# Designing a nanobody against a GNAT acetyltransferase

The target, an acetyltransferase (GNAT) family protein from Actinomycetes: MNGPYEDERTRAGAESDAGTDPGTERGARSRLEVCPPLGDAALNTLFAAAWPGHEPTDFGARLRHSLLWVAAFRGEELTGFVNVVGDGGVHAFVLDTTVHPSARRRGLGVRLVRRAADEARRAGARWLHVDYEPHLTGFYERCGFAPTAAGLRRLG

The starting binder, a 120-residue nanobody: EVQLVESGGGLVQAGGSLRLSCAASGFTVSNNPMYWYRQAPGKEREWVAAILPLGVTGYADSVKGRFTISRDNSKNTVYLQMNSLKPEDTAVYYCNVELRLSGEPRGQYWGQGTQVTVSS

Folding the sequences together gives this model.
């Protein structure tokens, strides 16, 4: 199942972070920041590590259209990212949940998405949407999503 | 011409407050993510706060709960309210924007900075 977007990168990056890491207090765990400045080099490095076939992308232009984003860092290294889009109304959409392979299986994806949900609520959203492949159901349920019917239409 | 001009810095006792201003020209602050950074002597410049076009804000852990970023769109100005100041907050504070979209002069833009000194 694909989201309303053709690029499977928009959904699949969170699944391997669905692991059972019981603690986030270990010394090497990533810290989360809301809407920190993010450069194209850092984001392209993260996406290239996480997504086979990633092509260089102008993330700066794309993030100008975001409602918010949340990033994870280990020191200065970007280890995770989630984007939220919306028009300032009551609906917002999670996109691009991405966790660096070296940071997976430690609960980081759930932390990213839950923080994004909290921030979207504070920004006025009442409904948060995500599309994902079926094997990620457990992951997004742990993030607080309830399954519902959705439609995907290929536009090109 | 894109310009960012910071003001409002000064010397303050620990526990005190300051409000910094960043007056912008040559672009619209409400259309772009706007940032505050700071640089202490001998240290790397570090991010402090962000405000996004739809008003979402973000903060570095070291200032969360004490600093508030805001803007006044009618004045094209971004603010940083700094409360409960600590000697560790001593730094030059910089306003920053990166312009990326058509219709704006693309590039990274920085103000000249404003000194904040917090005495014990």

At the starting site, binder Y35, Y37 and W47 gather around target P37. In CDR2, binder A50, L52, L54 and V56 cover a hydrophobic patch of target C35, L67, L68 and W69. In CDR3, binder R100 pairs with target D40 and D58, while binder L101 rests against target R64.

Numbering runs sequentially along each chain, without an antibody scheme, and every mutation is in the binder. All structures and outcomes are computed rather than measured, with each effect coming from a comparison of predicted interfaces. Each design builds on the working design, the best so far.

## The CDR loops across the site

Problem: True or false: the N31->G/P53->A/L54->S/E104->D design is predicted to bind less tightly than the starting nanobody.

Solution: True, it is predicted to bind less tightly and is set aside. Binder S54 adds a hydrogen bond to the target L67 backbone, binder N32 gains one to target R64, and binder R106 replaces R100 at target D40. However, binder A50 and L101 lose their packing on target C35 and R64. That loss may outweigh the polar gains, though no single mutation can be blamed.

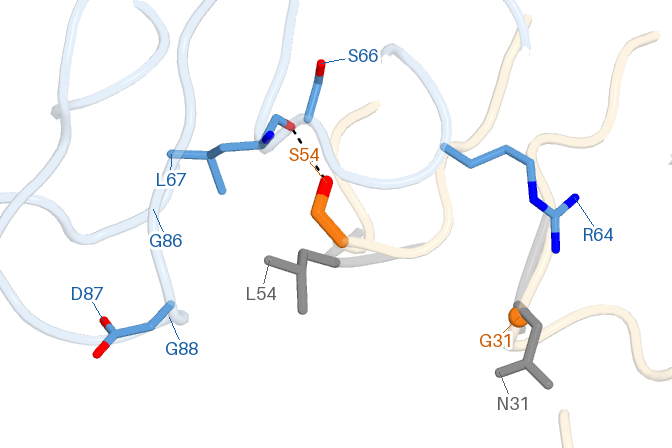
L54->S and N31->G near target R64 and L67, with old side chains gray, new ones orange and target residues blue. The close-ups each come from a single predicted structure, whose polar contacts are dashed; a bond that most other predictions lack is treated as absent in the text.

Problem: Does V56->D make this binder stickier to the target?

Solution: No, it is predicted to be far less sticky. Binder V56 lies against target L67 and L68, whereas the aspartate design cannot be placed reliably. Burying a charge against two leucines is probably costly. Valine stays.

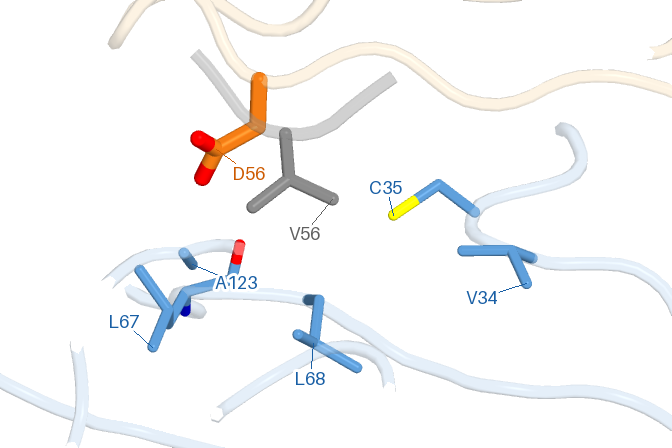
V56->D beside target L67 and L68.

Problem: Could you tell me whether R100->T loses or gains affinity relative to the working design?

Solution: It gains predicted affinity and is carried forward. Threonine gives up the salt bridges to target D40 and D58, but still packs against target G60 and now hydrogen-bonds to its backbone. Binder N32 also bonds to target R64, and binder P33 meets target W69. The shorter side chain may help CDR1 settle onto the surface.

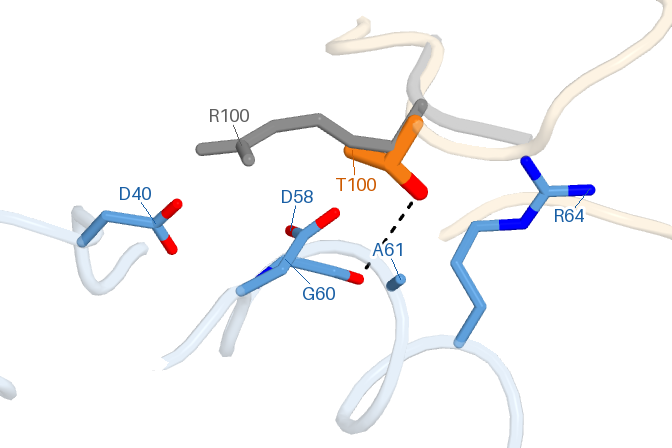
R100->T among target D40, D58 and G60.

Problem: Is N31->E better, worse or the same as the working design for binding?

Solution: Better, by prediction, so it joins T100 in the working design. Binder position 31 keeps its backbone hydrogen bond to target R64, and glutamate adds a salt bridge to the same arginine. This charge pairing plausibly explains the gain.

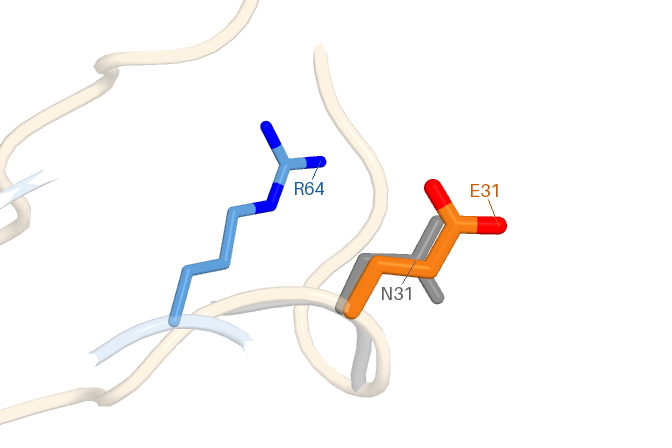
N31->E beside target R64.

Problem: How does G58->N change affinity for the target?

Solution: It lowers predicted affinity sharply. Binder G58 only grazes target V34, yet with asparagine no dependable binding arrangement emerges. That faint contact explains little; perhaps a side chain lacks room here. Glycine stays.

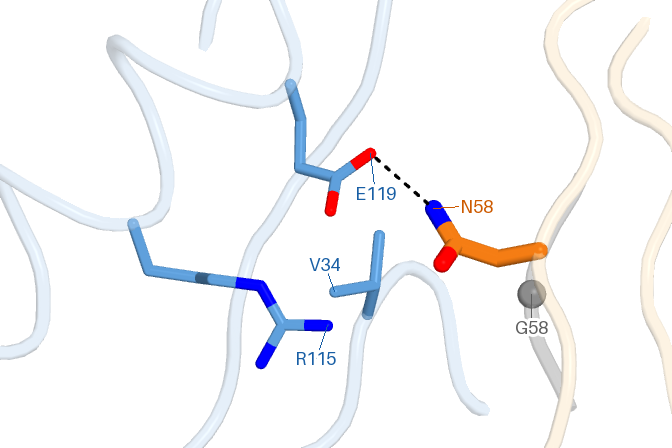
G58->N near target V34, R115 and E119.

## Target R64 and the surrounding surface

Problem: What is the predicted effect of N32->E on binding?

Solution: Neutral, so N32 stays. Its hydrogen bond to target R64 becomes a salt bridge, and binder R106 gains another with target D40. Meanwhile, binder E31 loses its backbone bond to target R64, and binder T100 leaves target G60. The gains and losses seem to cancel.

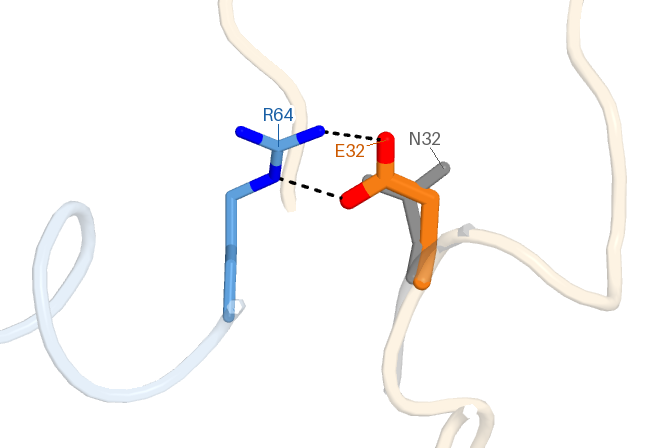
N32->E beside target R64.

Problem: True or false: L54->A/G58->D/L101->F/R106->N is predicted to bind less tightly than the working design.

Solution: True, predicted binding is far weaker, and the mutations are dropped. Beforehand, binder L54 touches target L67 and D87, binder G58 grazes target V34, binder L101 meets target R64, and binder R106 pairs with target D58. Afterward, the complex cannot be modelled with confidence. Replacing G58 is a suspect, given the asparagine result, but the other mutations could contribute.

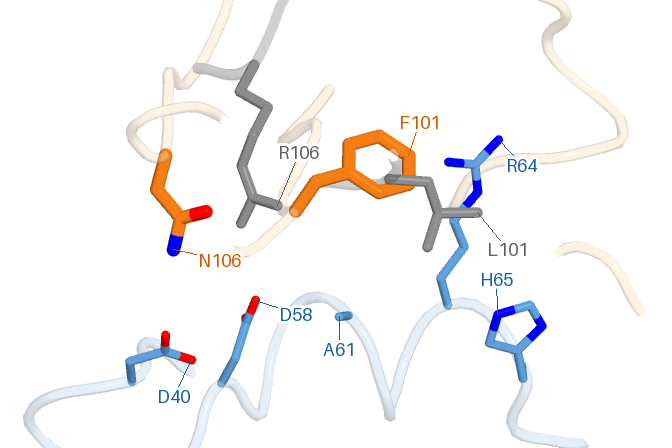
L101->F and R106->N, laid onto the earlier design's pose, near target D40, D58 and R64.

Problem: Does A50->N/P53->I/T100->I/L101->H make the binder stickier?

Solution: No, it is modelled as far less sticky and is discarded. Binder N50 trades packing on target C35 for a bond to its backbone. Binder I100 lies against target G60 and R64 without threonine's hydrogen bond, while binder H101 gives up leucine's packing and I53 remains marginal. Binder P33, Y37 and W47 lose contacts with target W69, P37 and E33, respectively, and binder D61 nears the similarly charged target E33. The group appears to disturb the fit broadly.

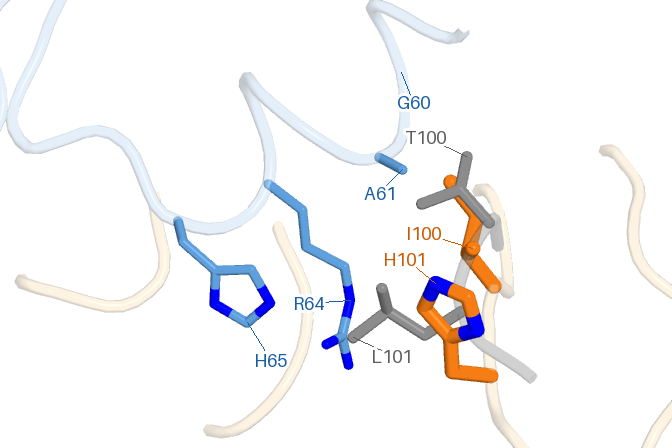
T100->I and L101->H near target G60, A61 and R64.

Problem: Would you tell me whether E31->W/P33->H/E104->D/R106->F loses or gains affinity?

Solution: It loses a great deal of predicted affinity and is not kept. The salt bridges from binder E31 and E104 to target R64 vanish, as does the one from binder R106 to target D58. Binder H33 still reaches target W69, but binder N32 and T100 lose their hydrogen bonds. Dismantling this polar network probably drives the decline.

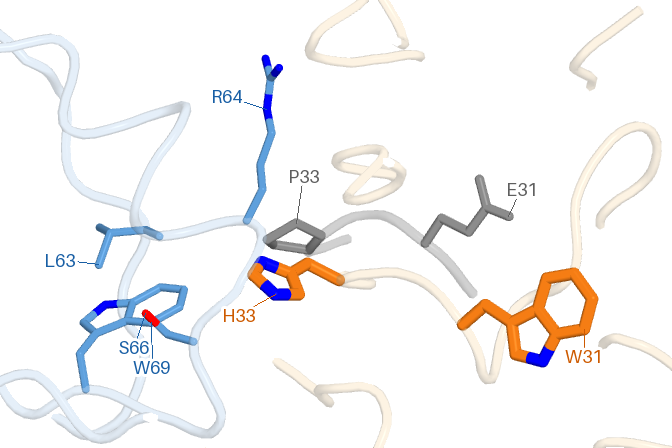
P33->H and E31->W near target R64 and W69.

## CDR3 and CDR1

Problem: Is Q108->D better, worse or the same for binding?

Solution: About the same in the prediction, so Q108 stays. Neither residue makes a lasting target contact. Binder E104 loses its salt bridge to target R64, suggesting that this pairing is dispensable.

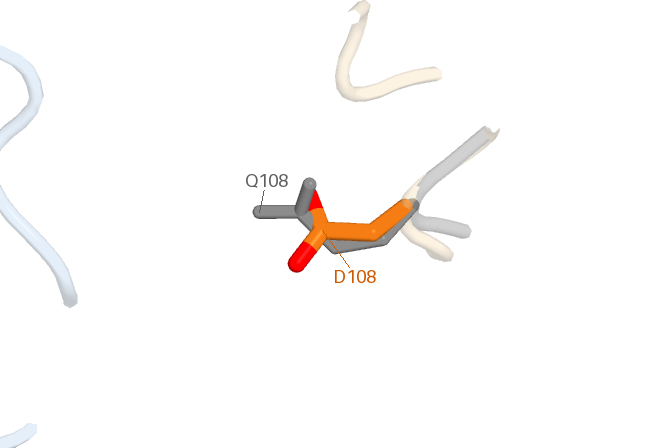
Q108->D, with no target residue close enough to be drawn.

Problem: How does N32->Y change affinity?

Solution: It leaves predicted affinity roughly unchanged, and N32 remains. Tyrosine packs against target R64 in place of asparagine's hydrogen bond. Binder R106 gains contacts with target D40 and G60, while binder T100 and L101 lose theirs with target G60 and R64. Position 32 apparently tolerates several ways of meeting the arginine.

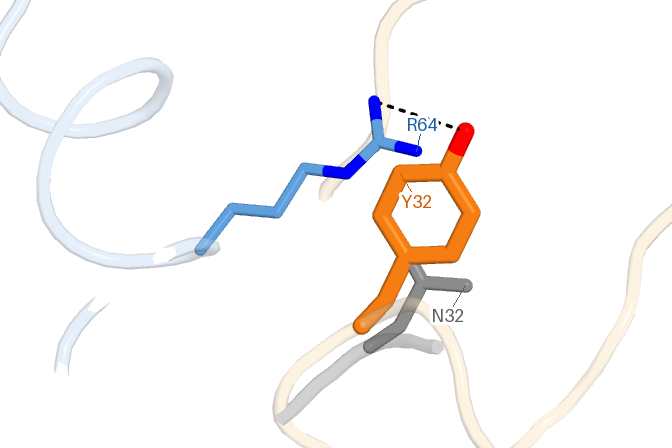
N32->Y beside target R64.

Problem: What is the predicted effect of E98->N/T100->K/S102->P/G107->R on binding?

Solution: Positive, and all four enter the working design. The contacts do not readily explain why. Binder positions 98, 102 and 107 have no stable target contact before or after, and K100 abandons target G60, merely brushing target D58. Binder R106 takes up packing on target G60, but binder L101 and E104 release target R64, and binder E44 nears the like-charged target E76. Loop shape or added positive charge near the target's aspartates might help, though no mutation is isolated.

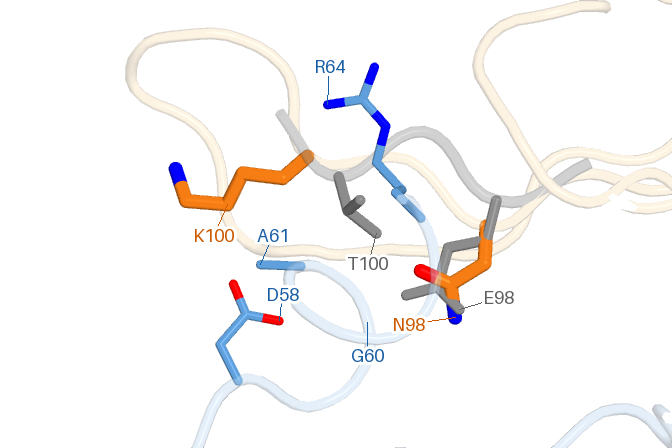
T100->K and E98->N near target D58, G60 and R64.

## The hydrophobic patch and its polar rim

Problem: True or false: Y35->K is predicted to bind less tightly than the working design.

Solution: True, it is expected to bind far less tightly. Binder Y35 rests against target P37, which lysine hardly reaches. An aromatic face suits a proline ring, and a flexible, charged chain is probably a poor substitute. Tyrosine stays.

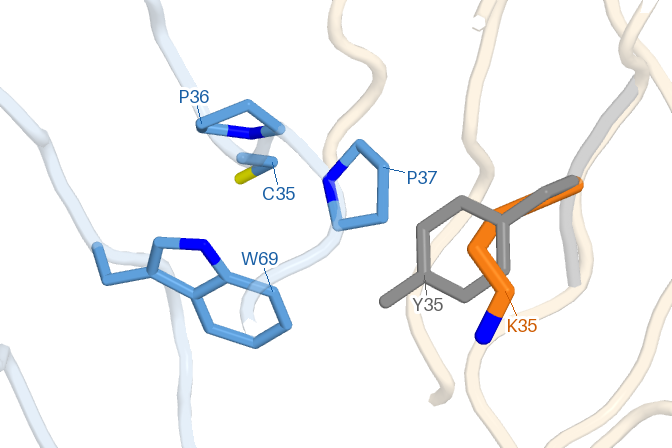
Y35->K near target P36, P37 and W69.

Problem: Does N32->L/L52->V/Y59->I/R106->K make the binder stickier?

Solution: No, it is predicted to be less sticky and is dropped. Binder L32 packs against target R64 without the old hydrogen bond, and binder E31 loses its salt bridge there. Binder V52 retains target C35 and W69, but binder W47 leaves target C35 and binder I59 loses a faint touch on target V34. Binder K106 pairs with target D40 and D58 but no longer packs against target G60. The cost may be shared among these changes.

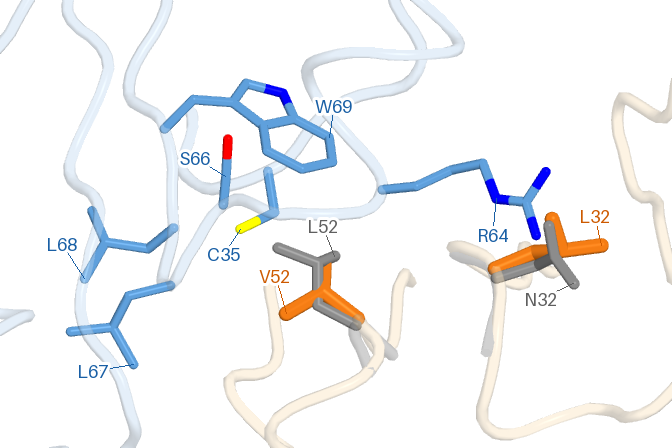
L52->V and N32->L near target C35, R64 and W69.

Problem: Could you tell me whether R106->G loses or gains affinity?

Solution: It loses predicted affinity, so R106 stays. Glycine removes both the salt bridge to target D58 and the packing against target G60. Binder E31 also loses both bonds to target R64, suggesting that R106 helps hold CDR1 in position.

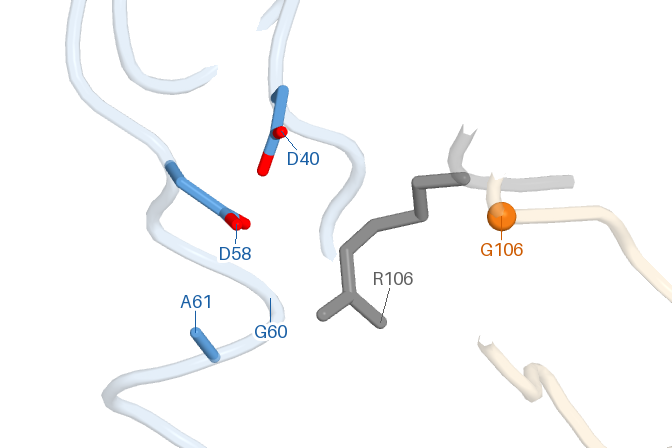
R106->G near target D40, D58 and G60.

Problem: Is L52->Y better, worse or the same as the working design for binding?

Solution: Far worse, by prediction, so L52 stays. Tyrosine still meets target C35 and W69 and adds hydrogen bonds to the backbone of target C35 and P36. But the nanobody shifts: binder V56 reaches target C35, binder P33 leaves target R64 and W69, and binder E31 loses its salt bridge. The ring is probably too bulky for the original fit.

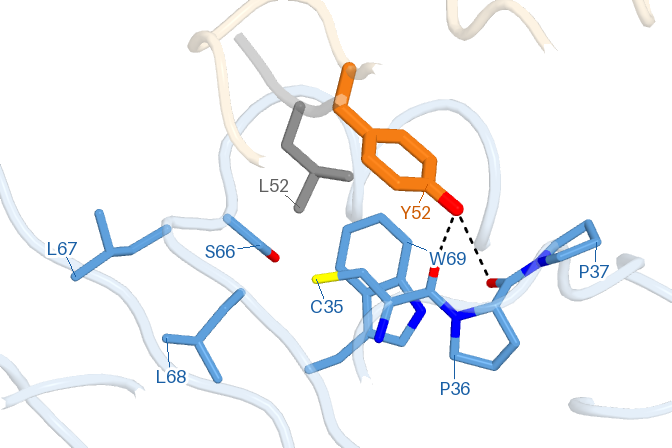
L52->Y among target C35, P36 and W69.

## The whole interface

The best design carries N31->E/E98->N/R100->K/S102->P/G107->R. It is predicted to bind far better than the start, with a confidently modelled interface.

Its sequence: EVQLVESGGGLVQAGGSLRLSCAASGFTVSENPMYWYRQAPGKEREWVAAILPLGVTGYADSVKGRFTISRDNSKNTVYLQMNSLKPEDTAVYYCNVNLKLPGEPRRQYWGQGTQVTVSS

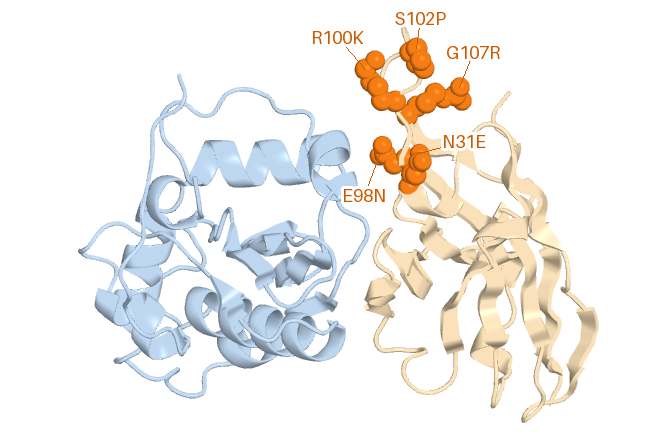
The final complex, with the target pale blue, the binder pale orange and side chains that differ from the start as orange spheres.

The predictions favor a snug hydrophobic core. Aromatic binder Y35, Y37 and W47 surround target P37, while nonpolar binder A50, L52, L54 and V56 cover target C35, L67, L68 and W69. Single mutations support Y35, L52 and V56 most directly, along with glycine at binder position 58.

At the rim, they favor binder E31 facing target R64, and binder R106 against target D58 and G60. Binder position 32 accepts asparagine, glutamate or tyrosine. At binder position 100, threonine outperforms arginine, while lysine is supported only as part of a group.

They disfavor charge at binder positions 35 and 56, extra bulk at 52, replacing G58, and stripping the charge pairs from 31 and 106. New hydrogen bonds are not expected to help when they come at the expense of the surrounding fit.